The target was immunity protein 26 of a polymorphic toxin system from Bacteroidales.

Target sequence: MAKRIITRIGDVFEVQLDNCKKYIQYIANDMTQLNSNVIRAFVEEYPLGYSPILENITAGKVDFYAHTVLRWGIQSGLWYKVGRISFEEDVNVLFRTYDEDGYVPVSKRWLVWKINQPMKFVGELRGENRDAEIGLVINPDEIFERIKSGVYKTRFPCF

Starting nanobody, numbered sequentially along the chain: QVQLQESGGGLVQPGGSLRLSCAASGFTLINYINRWVRQAPEKGLEWVSMITGKRSFKYYKDSVKGRFTVSRDNAKNTLYLQMNSLKPEDAAQYYCATLDVSDDQVEYRGQGTQVTVSS

Predicted starting complex, target first:
Amino acid sequence: MAKRIITRIGDVFEVQLDNCKKYIQYIANDMTQLNSNVIRAFVEEYPLGYSPILENITAGKVDFYAHTVLRWGIQSGLWYKVGRISFEEDVNVLFRTYDEDGYVPVSKRWLVWKINQPMKFVGELRGENRDAEIGLVINPDEIFERIKSGVYKTRFPCF
Amino acid sequence: QVQLQESGGGLVQPGGSLRLSCAASGFTLINYINRWVRQAPEKGLEWVSMITGKRSFKYYKDSVKGRFTVSRDNAKNTLYLQMNSLKPEDAAQYYCATLDVSDDQVEYRGQGTQVTVSS
Repeated sequence: MAKRIITRIGDVFEVQLDNCKKYIQYIANDMTQLNSNVIRAFVEEYPLGYSPILENITAGKVDFYAHTVLRWGIQSGLWYKVGRISFEEDVNVLFRTYDEDGYVPVSKRWLVWKINQPMKFVGELRGENRDAEIGLVINPDEIFERIKSGVYKTRFPCF
Repeated sequence: QVQLQESGGGLVQPGGSLRLSCAASGFTLINYINRWVRQAPEKGLEWVSMITGKRSFKYYKDSVKGRFTVSRDNAKNTLYLQMNSLKPEDAAQYYCATLDVSDDQVEYRGQGTQVTVSS
């Protein structure tokens, strides 16, 4: 049997941690800036024996949004599809990146964008722009680490 | 017809350097996620490096960070991997791969190029 990995917007994935399960959902493709999947990750932890009820999971509070490649997480065994709930909402999440020549620990030269919208240079982050998510394609290993530990290992400038 | 062709592999001593190339035809690399993966006999397929987006954001597996550099020449539609300070554990068949996340996430790979590091 040829192994074909198919993902569709609305797919819900289970992430199995040491003592609990958590869930992520495929919500968009961001083809303007990073050419990647966009996911939302949910706050709620579930017991390892939990049988997923997708409506409950997807009604939960969102922990974070990220750009990633879902196929690679499936291939690596970091998550697996447990079902699909249609996702047709406009998401008002902001992503940020910086305009520096190489890594800096702190930047005041930020750009922000919404899914599939043009980047806007904003300089110093102020107001709602301070809530923007990291605008990189995050490797599935790092998504898993953030779900597990609350932080990415990849260094990204502070603002 | 989509095609990826890797080159630049070979035999080097530990501490040596190689530059791998991946020429693409039938599509434009900048519009896709591009990556290098490798496969050694005692290991499965392992990602090495990734370059994505028009701004060329670059990622590396921790084991190669600081030693390998991915780049893309958009005019030549070619992906590169500069490998410095090579170690015996870097010996593998290296493949370039390109992924279109918007189309059932089909991933294209070339035939690969062999890197051998004598210990």

All structures and binding effects here were computed, and would need confirming by experiment.

Round 1. Were the binder to take on E107R in CDR3, the predicted result would be a loss of binding. The glutamate had formed a hydrogen bond with W72, on a target helix. The variant could not be placed reliably, but arginine cannot accept a hydrogen bond from tryptophan as glutamate can, which may explain the loss. The starting design remained the current lead.

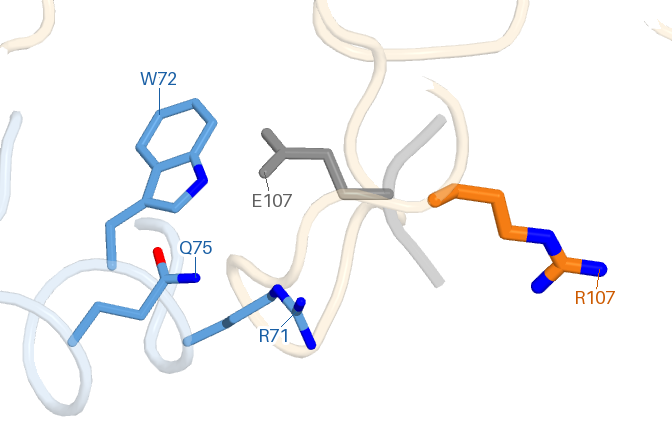
E107R is laid onto the earlier pose, with the old side chain gray, the new one orange, and target R71, W72 and Q75 blue. Each close-up shows one of several predicted models, with close polar atoms joined by dashes; the discussion ignores those that don't recur across predictions.

Round 2. When it came to R35N in CDR1, predicted binding got worse. The arginine had rested against target W72, and the much shorter asparagine probably lacked the reach to do so. No dependable model of the complex emerged to confirm this, and the edit was dropped.

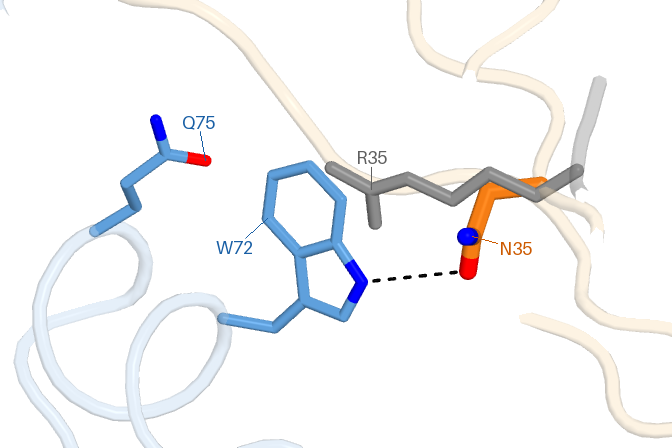
The binder's R35N is shown with target W72 and Q75.

Round 3. The computed consequence of I33Y in CDR1 was weakened binding. The isoleucine had fitted against target strand residues N35 and S36. A tyrosine ring may have been too bulky for that space, although the variant's placement was uncertain. Isoleucine stayed.

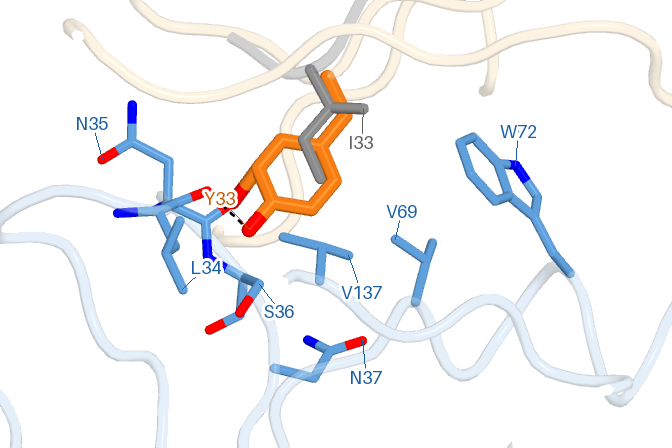
I33Y is shown among target residues including N35, S36, W72 and V137.

Round 4. Were the binder to take on I33R, the expected result would be a large loss of binding. Again no trustworthy pose was found. A long, charged side chain presumably suited the space by target N35 and S36 poorly compared with compact, nonpolar isoleucine. The current lead was unchanged.

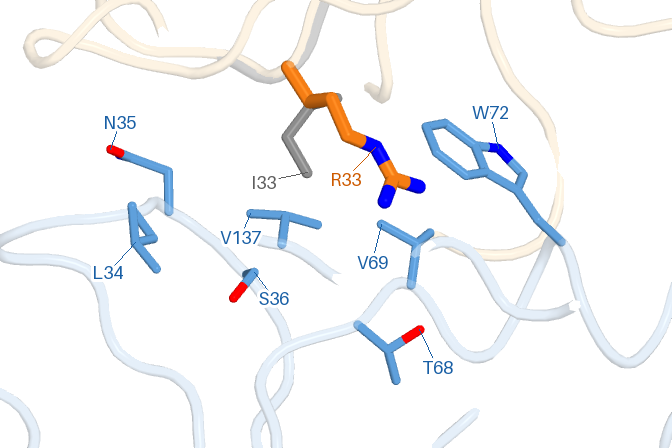
I33R is laid onto the earlier pose, near target N35, S36, W72 and V137.

Round 5. When it came to R55K in CDR2, predicted binding got much better. Arginine had made a salt bridge with target D99 and leaned on target M119, whereas lysine kept only the M119 contact. Elsewhere, binder I30 gained a backbone hydrogen bond to target N35, and binder V101 met target V69. The slimmer side chain may have let the loops settle better, but the local contacts alone did not explain so large a gain. This variant became the current lead.

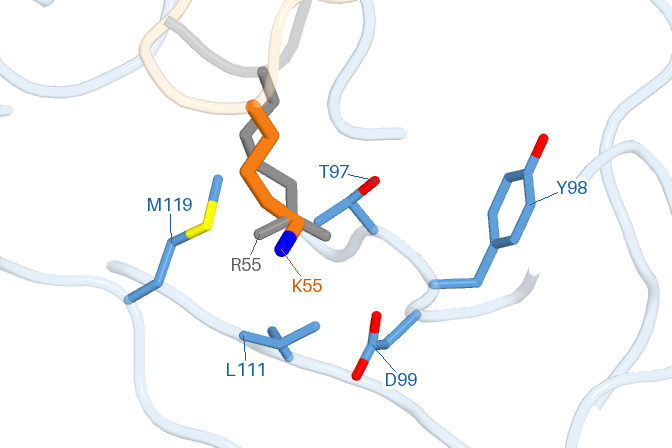
R55K is shown with target T97, Y98, D99, L111 and M119.

Round 6. The modelled consequence of I33T was weakened binding. Where isoleucine had touched target N35 and S36, threonine lay against W72 and V137, and the binder shifted. New hydrogen bonds formed to target Q75 and D141, but those from binder I30 to target N35 and from binder T52 to the target L34 backbone disappeared. Together with the tyrosine and arginine results, this suggested that the position needed a medium-sized hydrophobic side chain. The edit was not kept.

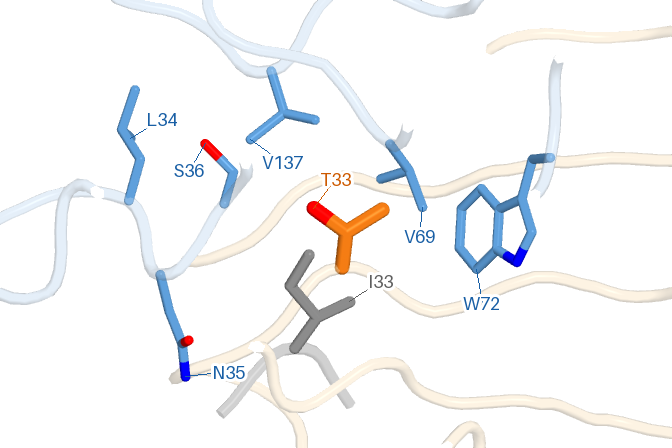
I33T is shown with target L34, N35, S36, V69, W72 and V137.

Round 7. Were the binder to take on V101H in CDR3, the predicted result would be a severe loss of binding. Valine had nestled against target S36 and V69, with a backbone hydrogen bond to target N37. Histidine touched target N35 and S36, giving up both V69 and the hydrogen bond. Its larger, polar ring probably could not occupy the same niche, and valine was retained.

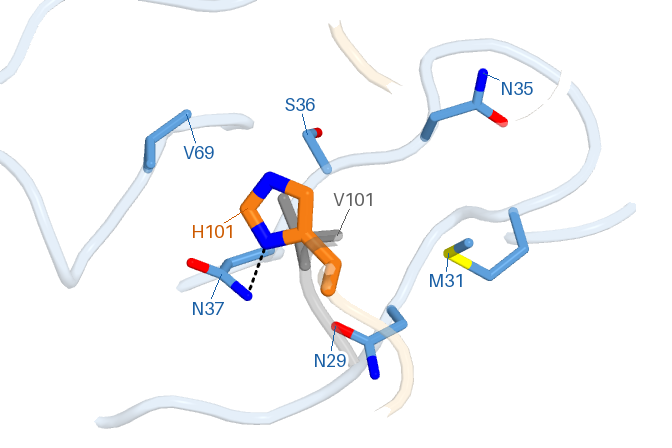
V101H is shown near target N35, S36, N37 and V69.

Round 8. When it came to N31G in CDR1, computed binding stayed about where it was. Both asparagine and glycine only grazed target M31 and N35, so the side chain seemed to contribute little. The current lead stood.

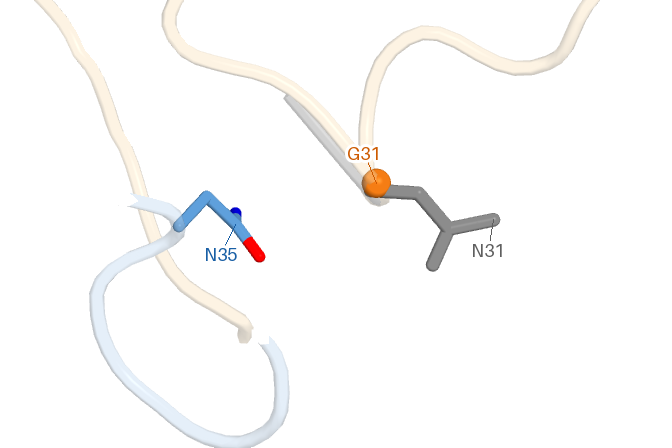
N31G is shown beside target N35.

Round 9. The predicted consequence of Q105E in CDR3 was weakened binding. Glutamate kept the backbone hydrogen bond to target R71 and added packing and a salt bridge with that residue. However, the binder moved, gaining contacts with target N139, D141 and F156 while binder I30, I33 and T52 lost interactions at target L34 and N35. The new charge pair apparently did not repay that displacement, and the edit was set aside.

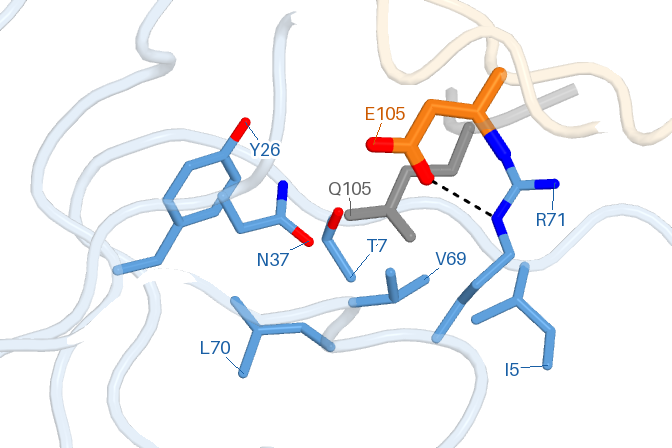
Q105E is shown among target residues including T7, N37 and R71.

Round 10. Were the binder to take on Y59H in CDR2, the modelled result would be an improvement in binding. Tyrosine had lain against target V137 and hydrogen-bonded to its backbone. Histidine instead contacted target L136, E142 and T154, forming a hydrogen bond with E142, while binder I33 gained contact with V137. The smaller ring, able to donate a hydrogen bond, seemed well suited to this acidic helix residue. The edit joined R55K in the current lead.

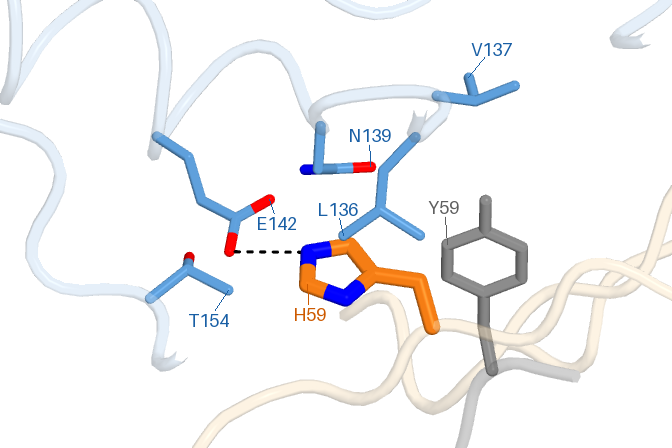
Y59H is shown with target L136, V137, N139, E142 and T154.

Round 11. When it came to L99I in CDR3, predicted binding got better. Leucine had touched target V69, R71 and W72, whereas isoleucine touched only R71 and W72, so the contacts did not account for the gain. Branching nearer the backbone may have steadied the loop. The edit was carried forward with R55K and Y59H.

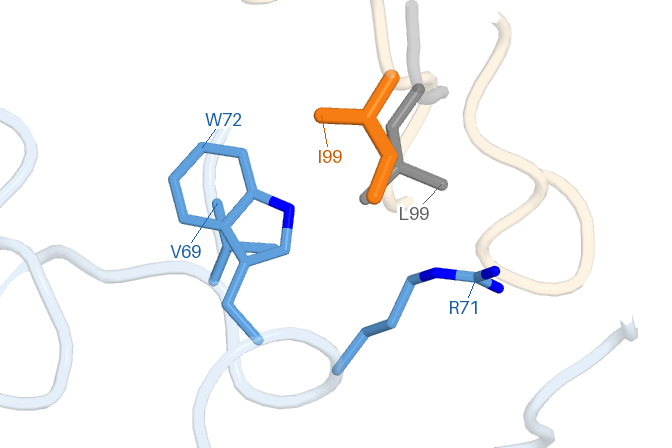
L99I is shown with target V69, R71 and W72.

Round 12. The computed consequence of S102V in CDR3 was essentially preserved binding. Serine had brushed target N29 and M31, and valine brushed only N29, suggesting a peripheral position. Binder F57 picked up a contact with target W113 without evident benefit, and the edit was not adopted.

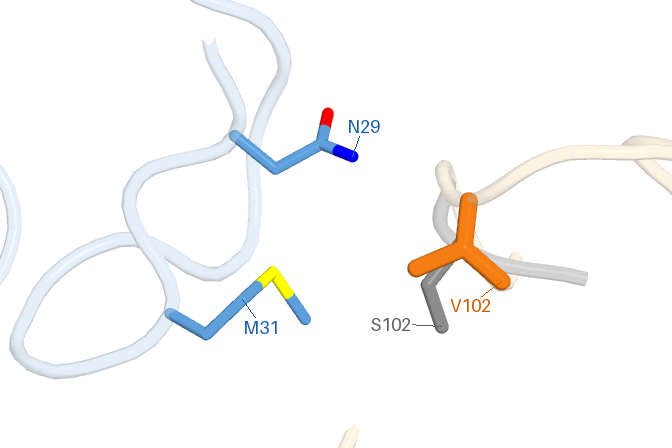
S102V is shown beside target N29 and M31.

Round 13. Were the binder to take on R35S, the expected result would be a loss of binding. Serine scarcely reached target W72, against which arginine had packed. Backbone hydrogen bonds appeared at binder I30 and V101, but binder M50 lost target N139 and V101 lost target M31. As with asparagine, a short side chain seemed unable to cover the tryptophan ring. Arginine stayed.

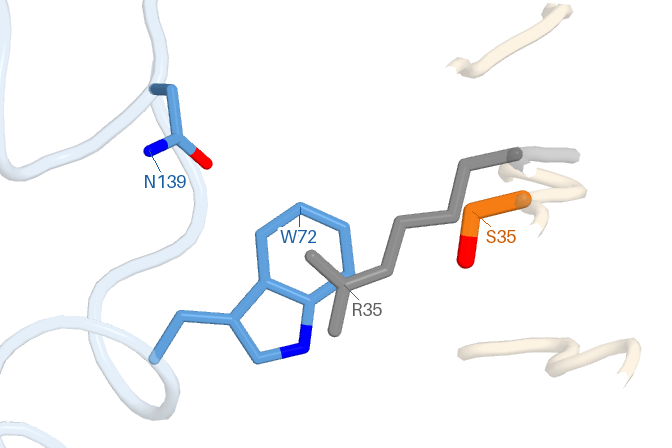
R35S is shown with target W72 and N139.

Round 14. When it came to D104Y in CDR3, modelled binding was about the same. Aspartate had formed a salt bridge with target R4, whereas tyrosine rested on target I6. Either the salt bridge was worth little or the new nonpolar contact made up for it. The current lead kept its aspartate.

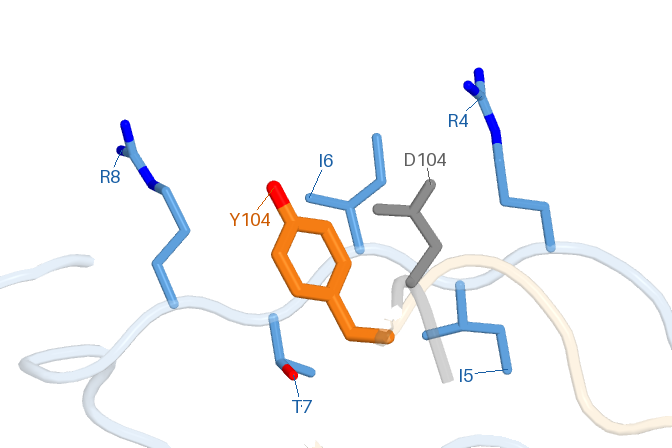
D104Y is shown alongside target residues R4 through R8.

Round 15. The predicted consequence of H59Y was weakened binding. Tyrosine recovered its hydrogen bond to the target V137 backbone but gave up target E142 and T154. Despite backbone hydrogen bonds gained at binder I30 and V101, the bonds from binder W47 to target D141 and from binder E107 to target W72 were lost. The reversal supported the earlier preference for histidine, which was retained.

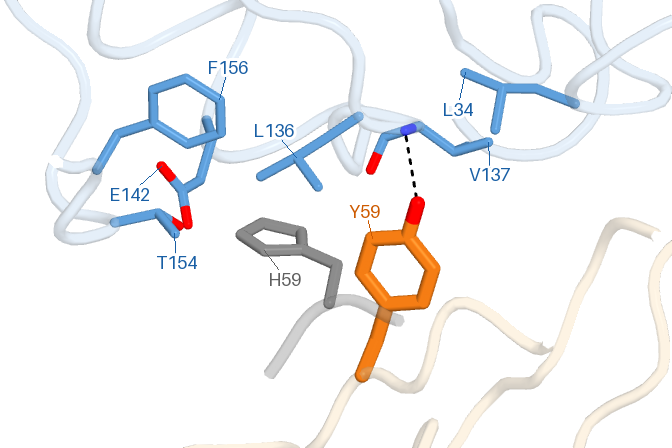
H59Y is shown near target L136, V137, E142 and T154.

Round 16. Were the binder to take on G53I in CDR2, the computed result would be a large loss of binding. Glycine had only skimmed target Q33 and N35. Isoleucine pressed against target L34 and N35 and, although some contacts formed elsewhere, binder I33 lost target N35 and S36 while binder T52 lost its bond to the L34 backbone. The added bulk probably wedged these neighbours away from the target. The edit was discarded.

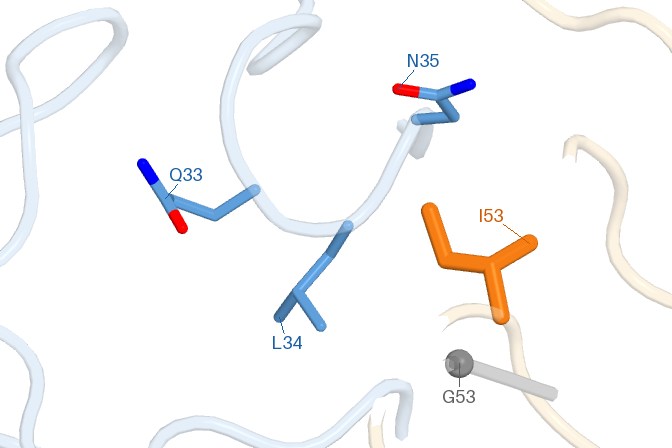
G53I is shown with the old binder laid onto the new pose, beside target Q33, L34 and N35.

The best design in the series carried R55K, Y59H and L99I. It had a confidently modelled interface and ranked far above the start in predicted binding.

Final sequence: QVQLQESGGGLVQPGGSLRLSCAASGFTLINYINRWVRQAPEKGLEWVSMITGKKSFKHYKDSVKGRFTVSRDNAKNTLYLQMNSLKPEDAAQYYCATIDVSDDQVEYRGQGTQVTVSS

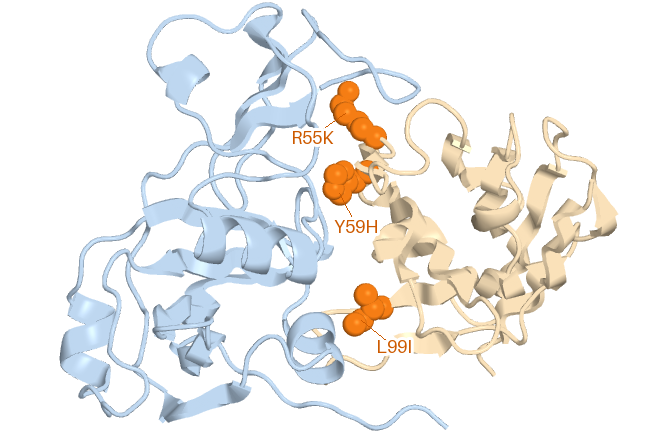
The whole final complex is shown with the target pale blue, the binder pale orange and the side chains that differ from the start as orange spheres.

The predictions favored a binder that surrounded target W72 while staying close to the target stretch from L34 to N37. Around W72, they preferred a long arginine at binder position 35, isoleucine at 99 and a hydrogen-bond-accepting glutamate at 107, with neutral glutamine at 105 beside target R71. Along the L34 stretch, they preferred compact hydrophobic residues, isoleucine at 33 and valine at 101, with glycine at 53 apparently leaving room for binder T52 to reach the target backbone. Histidine suited position 59, facing target E142, and lysine outranked arginine at 55, although it was not among the final design's main contacts. Binder positions 31, 102 and 104 tolerated the edits tried.

The predictions disfavored extra bulk at binder positions 33, 53 and 101, smaller polar residues at 33 and 35, and charge reversal at 107. They also weighed against adding a contact, even a salt bridge, if it drew the binder away from target L34 and N35.